User: My target is a bacterial DUF2017 domain-containing protein, paired with a 64-residue minibinder.

Target sequence: MIPFVRRADGVHLGMSSGERGVLTSLTEQLQQVLDGDLSSDPVAARMFPDAYRDDPDASAEFRRWTESDLVAQKTTNASTVHAWLTGARDGAFTSEDEQAWLRCLTDLRLTIADRLGIVDAATEAQSYGADTGVGLRDVYDWLGYVQEHLVETLTSAR

Starting binder: SMSLEEFMKMAEEKVKESGSEEAKKAFEKAKKAAEENDDDDDAFFYKLQFAVILAFIRELERSR

Backbone model:
Amino acid sequence: MIPFVRRADGVHLGMSSGERGVLTSLTEQLQQVLDGDLSSDPVAARMFPDAYRDDPDASAEFRRWTESDLVAQKTTNASTVHAWLTGARDGAFTSEDEQAWLRCLTDLRLTIADRLGIVDAATEAQSYGADTGVGLRDVYDWLGYVQEHLVETLTSAR
Amino acid sequence: SMSLEEFMKMAEEKVKESGSEEAKKAFEKAKKAAEENDDDDDAFFYKLQFAVILAFIRELERSR
Repeated sequence: MIPFVRRADGVHLGMSSGERGVLTSLTEQLQQVLDGDLSSDPVAARMFPDAYRDDPDASAEFRRWTESDLVAQKTTNASTVHAWLTGARDGAFTSEDEQAWLRCLTDLRLTIADRLGIVDAATEAQSYGADTGVGLRDVYDWLGYVQEHLVETLTSAR
Repeated sequence: SMSLEEFMKMAEEKVKESGSEEAKKAFEKAKKAAEENDDDDDAFFYKLQFAVILAFIRELERSR
């Protein structure tokens, strides 16, 4: 199914129940990561590269405040996306919805792909694909397709 | 390759072995959705959802 559809009143979420199920599972895992101890999670370096830069002149309090604000923003974005996936929101995307989706899809790709162990996509896909026909490469590739389609839909103003 | 039903049964076994309540919750939700589905075009996506759950269990095992 087409993931995002431009209509007369704006962009709408498409996606089948199966597609929404995949994203819901991934988004809930992202919410767990954001709610947990980020200092012990290697995925944090991927999501917060500026927050982990070494700055010996910055106070530890300032760094903690900045990270807390960014975590809150990412948590809000993930909650917005989750609401769309579960049917708590529908209709046309607002500008705030568009931003939440763009940011959350980026976080999903970085966090869930890393969490799912895509370190060597060819090796990982062979390991899973040989047994089941569906592997972690397929999840990662599909997320890329979804994000590309959203960007194209949002930038195709005609 | 595995059918959706075969994949689901394997995932159920892995979830049970894991002892993870989060994996169990995610699996039961996915199982219910897959059983209620009458759209053959979605079988691939239900397999993806089970693959996500299996990868979550693998990450839990690595962190132990």

What is the site like?

Expert: It is mostly helical, with the target's V22, L26, L136, V139 and W142 forming a hydrophobic patch bordered by polar and charged residues. The binder's third helix lies across it. All structures and outcomes here are computed predictions about the interface, not measurements.

User: Each variant builds on the best design so far, the parent. The binder's E22 grazes target Q32, while L54 and R58 graze target Y128. How do E22N, L54K and R58S affect complex formation?

Expert: It is predicted to be strongly disfavoured, with no reliable pose. Losing such light contacts hardly explains that.

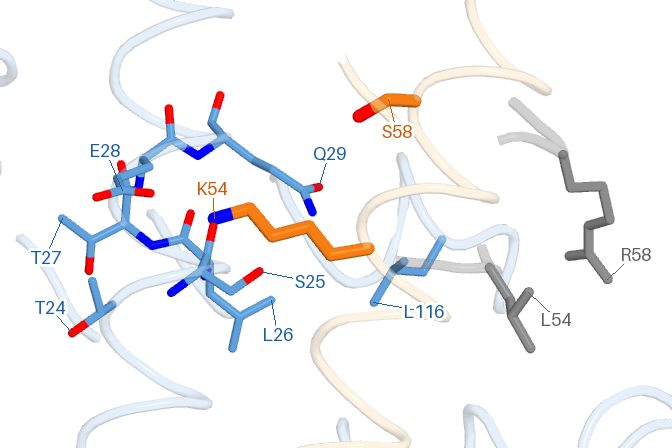
R58S and L54K on the parent's pose, with target S25, L26 and Q29; old side chains are gray, new ones orange and target residues blue. Dashes in these pictures mark polar contacts in a single prediction; some don't hold up in repeat predictions, and the text doesn't count them.

User: Should we expect improvement from E22F, K29M and Y46P? E22 brushes target Q32, K29 forms a salt bridge with target E28, and Y46 rests on target G18.

Expert: No, expect a steep decline, without a credible complex. The salt bridge is removed, and proline may distort the third helix.

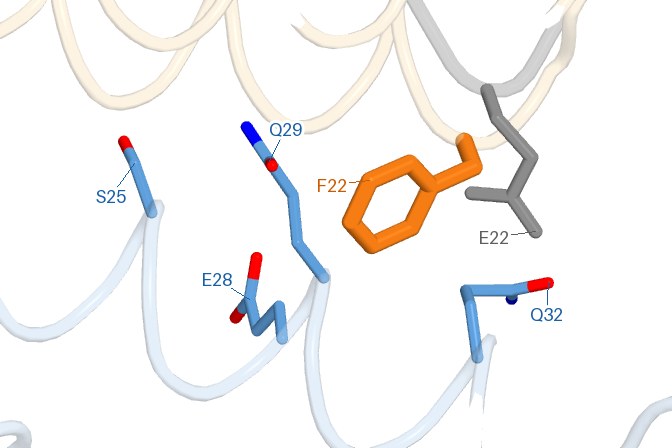
E22F with target E28, Q29 and Q32.

User: A55 sits against target L136. In which direction does A55G push binding?

Expert: Upward, in the prediction, so this becomes the parent. Glycine only skims target R115, Y128 and L136. Binder M2 gains a backbone hydrogen bond to target T132, though E59 loses its packing against target R115. Removing the methyl may let the helix settle more comfortably.

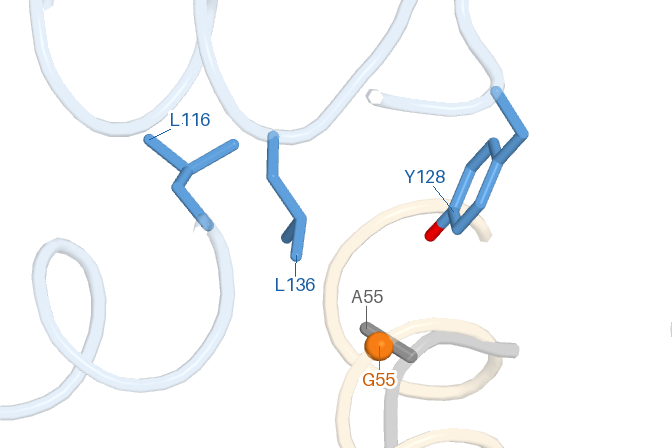
A55G with target Y128 and L136.

User: S1 lightly touches target T132 and G133, V52 nestles against target L26 and V139, and I53 grazes target S25. How does a variant with S1L, V52K and I53L compare?

Expert: It is predicted to bind far more weakly, with no dependable pose. Burying lysine's charge in the hydrophobic patch is a plausible cause.

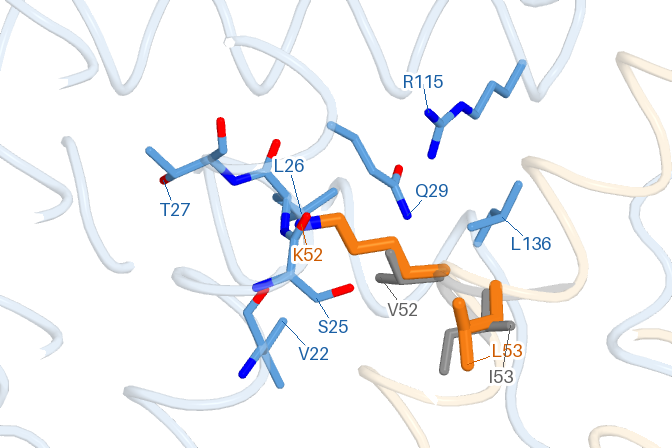
V52K and I53L on the parent's pose, with target S25 and L26.

User: F7 leans on target T132, V52 on target L26 and V139, and R58 hydrogen-bonds to the target's Q126 backbone. Does F7N with V52Y and R58L at least match the parent?

Expert: No, it is predicted to fall far short, and its placement is uncertain. Tyrosine may overfill valine's space, while losing F7 could loosen the binder's fold.

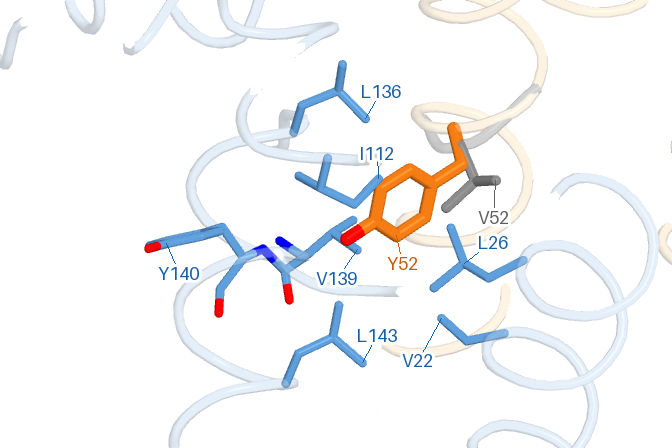
V52Y on the parent's pose, with target L26, L136 and V139.

User: A26 brushes target S25, and K47 lies against target V134. What do A26L and K47R do to complex formation?

Expert: It is predicted to be disfavoured. Leucine reaches target Q29, but arginine leaves V134 and only grazes target D131. Binder M2 and F7 both lose target T132, which may outweigh the gain.

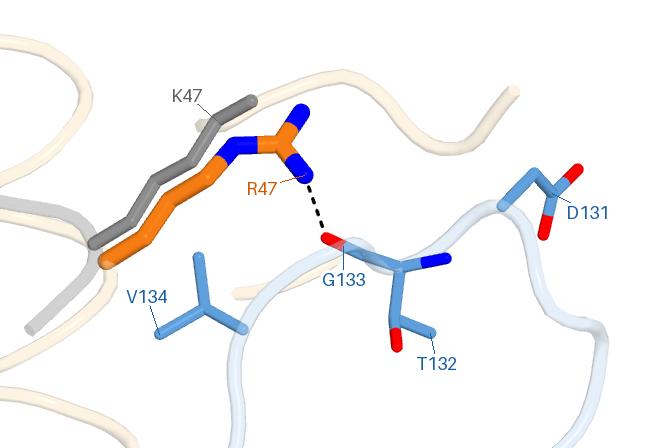
K47R with target D131 and V134.

User: G55 skims target R115, Y128 and L136, F56 meets target Q29, and E59 sits near the like-charged target D114. Should G55W, F56D and E59M help?

Expert: No, expect a large decline, with no convincing pose. Tryptophan probably lacks room, and aspartate gives up an aromatic contact.

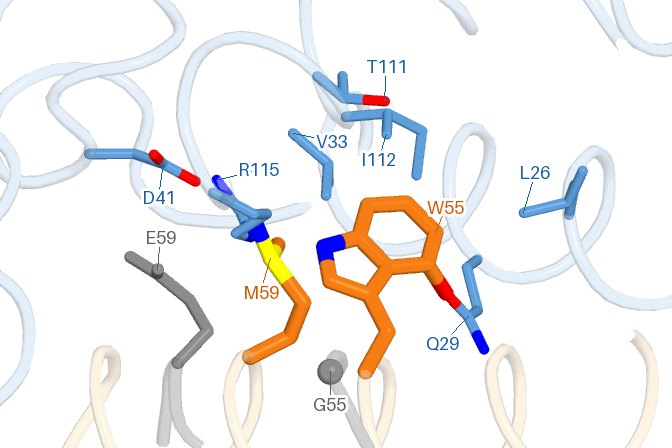
G55W and E59M with target L26, D41 and R115.

User: Loop residue S20 has no steady partner, E22 rests on target Q32, and R58 bonds to the target's Q126 backbone. Which way do S20D, E22K and R58A move binding?

Expert: Upward, as modelled, and all are kept. D20 stays free, K22 retains Q32, and A58 brushes target I118 and V119. Binder K14 now meets target Y128, and E59 meets target I118. Lysine may suit nearby target E28 better than glutamate does, but no edit is isolated.

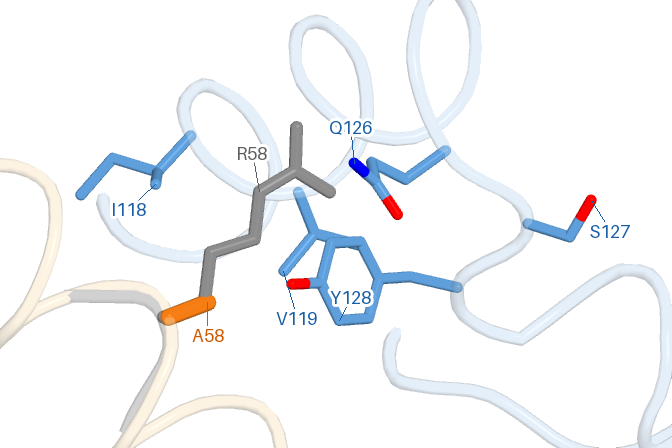
R58A with target I118, V119 and Q126.

User: K22 contacts target Q32, and G55 skims target R115 and L136. How does the K22E, G55A variant bind?

Expert: Much more weakly than the parent, by prediction. E22 only grazes Q32, while alanine presses against R115 and L136. Despite new contacts elsewhere, binder K14 loses target Y128 and E59 loses its salt bridge to R115. The methyl may shift the helix.

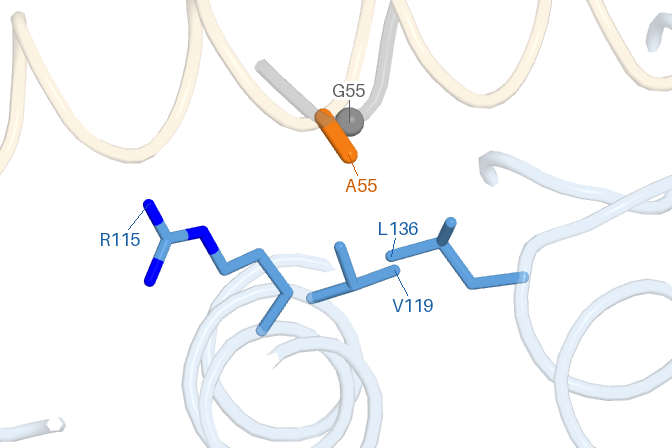
G55A with target R115 and L136.

User: M2 touches and backbone-bonds to target T132, Y46 rests on target G18, and L48 sits among target V22, V134, D138, V139 and W142. Do M2L, Y46F and L48F meet the parent's standard?

Expert: Yes, they are predicted to roughly match it, and the parent stays. L2 moves to target D131, F46 only brushes G18, and F48 keeps all of leucine's partners except V134. That pocket seems to accept an aromatic ring.

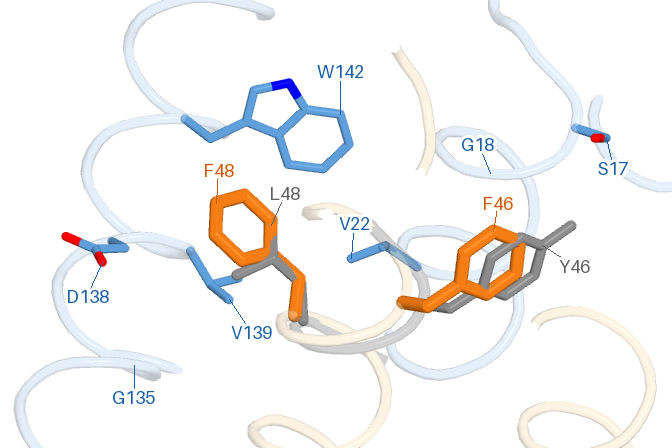
L48F and Y46F with target G18, V22 and W142.

User: With L48 in that same pocket, how does L48N alone affect complex formation?

Expert: It is predicted to be heavily disfavoured, leaving no trustworthy pose. A short polar amide is probably a poor partner for the target's valines and tryptophan.

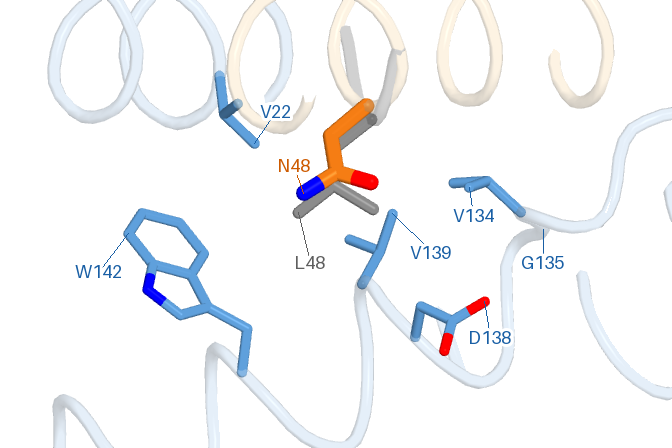
L48N on the parent's pose, with target V22, V139 and W142.

User: D20 has no steady contact, K22 meets target Q32, and G55 skims target R115 and L136. Should we expect a gain from D20S, K22E and G55A?

Expert: No, expect a sharp decline. S20 remains free, E22 grazes Q32, A55 presses on L136, and binder L48 loses target W142. This is effectively the starting design plus R58A, suggesting that R58A alone does not explain the earlier gain.

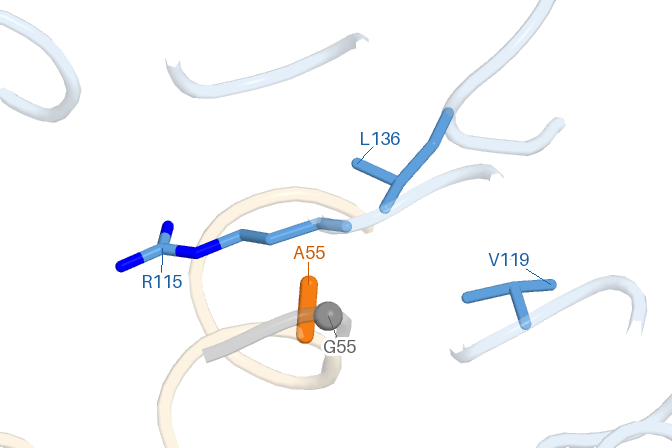
G55A with target R115, V119 and L136.

User: G55 skims target R115 and L136. E59 pairs with R115 near the like-charged target D41, and both E59 and R62 touch target I118. Where do G55V, E59Y and R62Y take binding?

Expert: Far downward, in the prediction, with no settled pose. Valine may crowd position 55, and the tyrosines remove charges facing a charged rim.

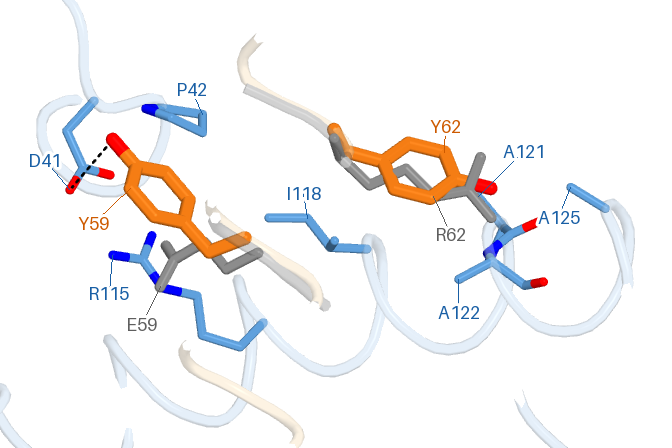
E59Y and R62Y with target D41, R115 and I118.

User: L48 still fills the pocket by target V22, V139 and W142. How does L48I compare?

Expert: It is predicted to bind far more weakly, without a reliable pose. Since phenylalanine is tolerated, shape probably matters alongside hydrophobicity: isoleucine branches next to the backbone and may fit poorly.

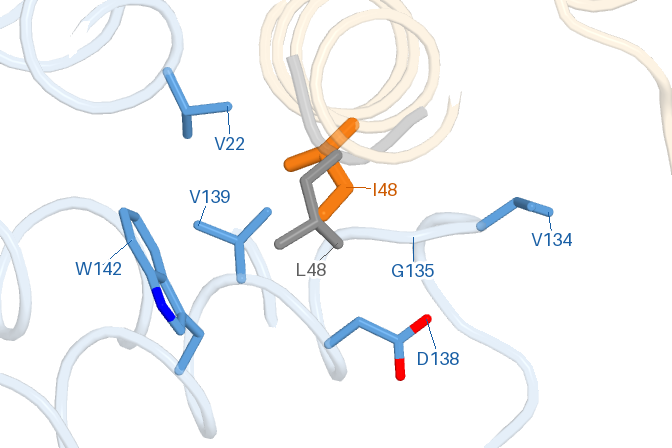
L48I with target V22, V139 and W142.

User: M2 holds target T132, F45 covers target G18, E19, V22 and W142, and Q49 touches target V22 and hydrogen-bonds to S25 and the G21 backbone. Do M2Q, F45M and Q49H clear the parent's bar?

Expert: No, they are predicted to fall short. Q2 has no steady partner, M45 keeps the ring's neighbours, and H49 keeps the S25 bond but loses the G21 bond. Binder F7 also loses T132, and D42 loses G18. These losses probably add up.

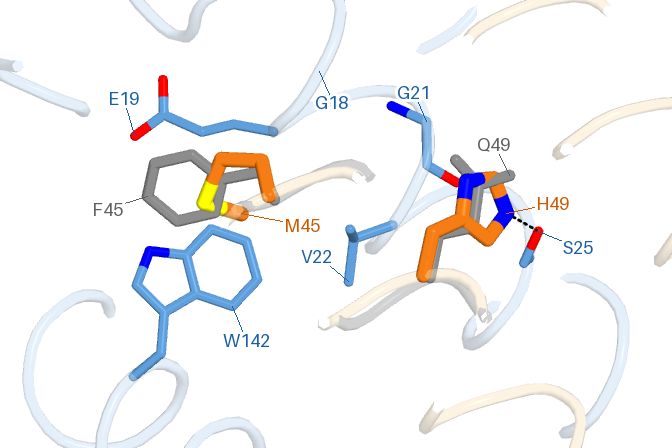
F45M and Q49H with target G21, S25 and W142.

User: M2 holds target T132, F44 lies on target V134, and F45 spans target G18, E19, V22 and W142. What do M2S, F44N and F45N mean for complex formation?

Expert: It is predicted to be strongly disfavoured, with no credible placement. Small polar side chains probably leave the hydrophobic surface poorly covered.

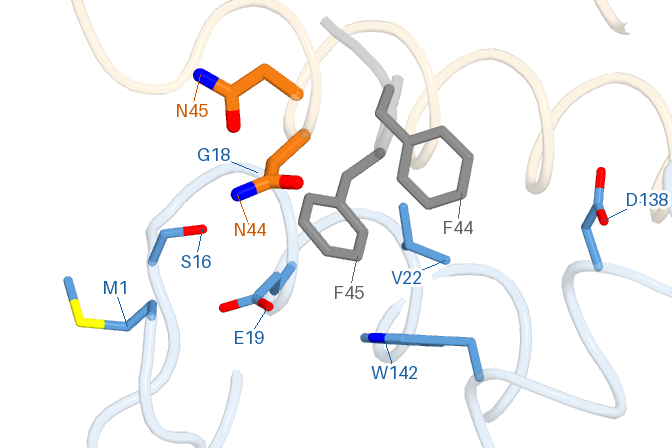
F45N and F44N with target V22, D138 and W142.

User: F44 contacts target V134, and Y46 contacts target G18. Should F44V and Y46H improve the binder?

Expert: No, expect a large decline and an uncertain pose. Both side chains shrink, and valine is less suited to a helix, so packing and fold may each suffer.

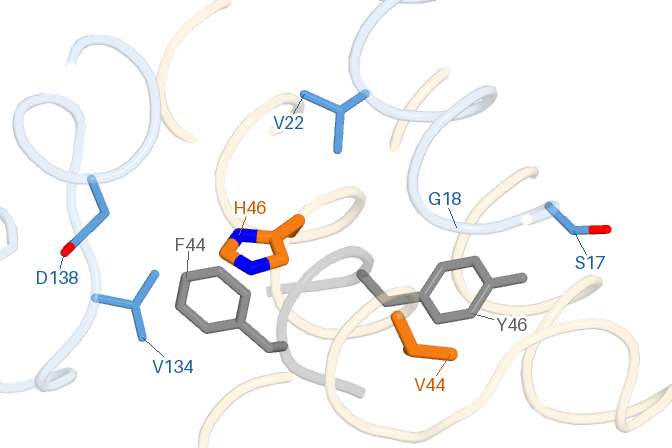
Y46H and F44V on the parent's pose, with target G18 and V134.

User: K47 lies against target V134, while S63 has no steady partner. Which way do K47Q and S63N push binding?

Expert: Upward, by prediction, giving a new parent. Q47 has no steady contact, and N63 brushes target D41 and P42. Binder F7 trades target T132 for D131, K14 bonds to the target's S127 backbone, and F44 meets target D138. The edited residues' own contacts do not explain the gain.

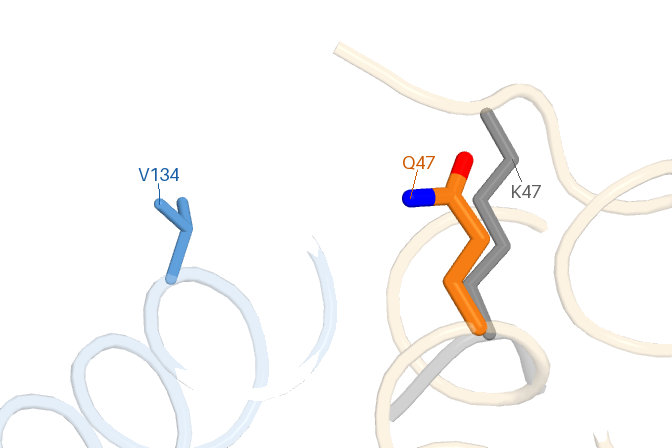
K47Q with target V134.

User: K22 touches target Q32, A26 has no steady partner, and E59 pairs with target R115 near the like-charged D41. How does the K22L, A26N, E59S variant bind?

Expert: It is predicted to bind more tightly, and the edits are kept. L22 spreads over target E28, Q29 and Q32. N26 touches target S25 and hydrogen-bonds to E28 and Q29, while binder K25 gains a salt bridge to E28. S59 only grazes target R115 and I118. Closer engagement of the second helix and less charge repulsion may both contribute.

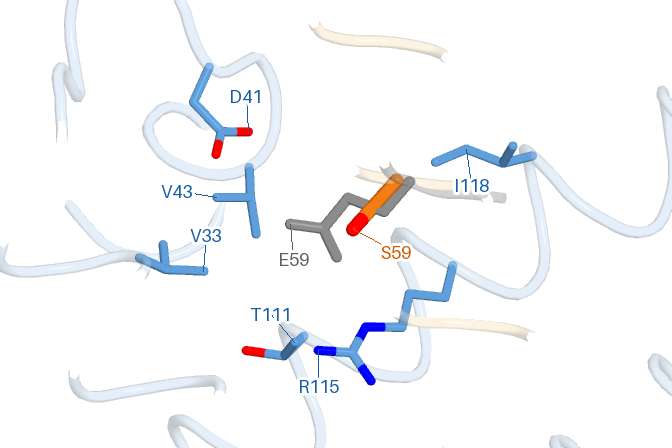
E59S with target D41, R115 and I118.

User: Which design is best overall?

Expert: That last variant, with a confidently modelled interface and far better predicted binding than the start. It carries S20D, E22L, A26N, K47Q, A55G, R58A, E59S and S63N.

Final binder: SMSLEEFMKMAEEKVKESGDELAKKNFEKAKKAAEENDDDDDAFFYQLQFAVILGFIASLERNR

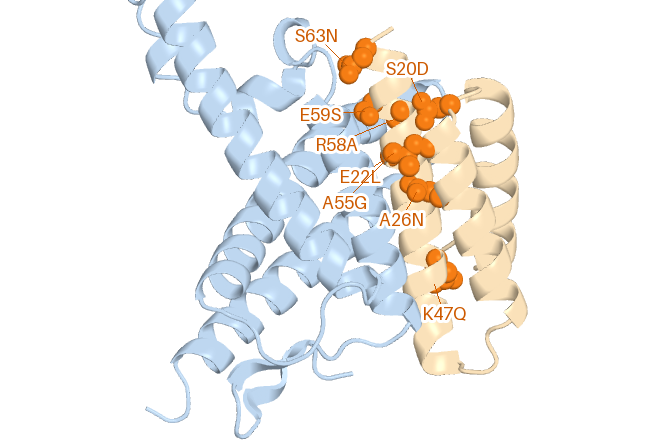
The final complex, with the target pale blue, the binder pale orange and side chains changed from the start as orange spheres.

User: What does this target want from a binder?

Expert: The predictions favour a hydrophobic third-helix face over the target's V22, L26, V139 and W142. That means F44 and F45, leucine or phenylalanine at 48, a compact V52, and glycine at 55 where the helix passes target L136. The clearest evidence is at 48 and 55, where single edits isolate the effect.

Around that core, they favour hydrogen bonds from binder D42 to target S16 and from Q49 to target G21 and S25. Binder L22, K25 and N26 suit the target's E28 and Q29 edge, and R62 complements target D41 and D114.

They disfavour asparagine or isoleucine at 48 and even alanine at 55. Grouped edits also warn, less directly, against charge or bulk at 52, shrinking the aromatics at 44 to 46, and proline within the third helix.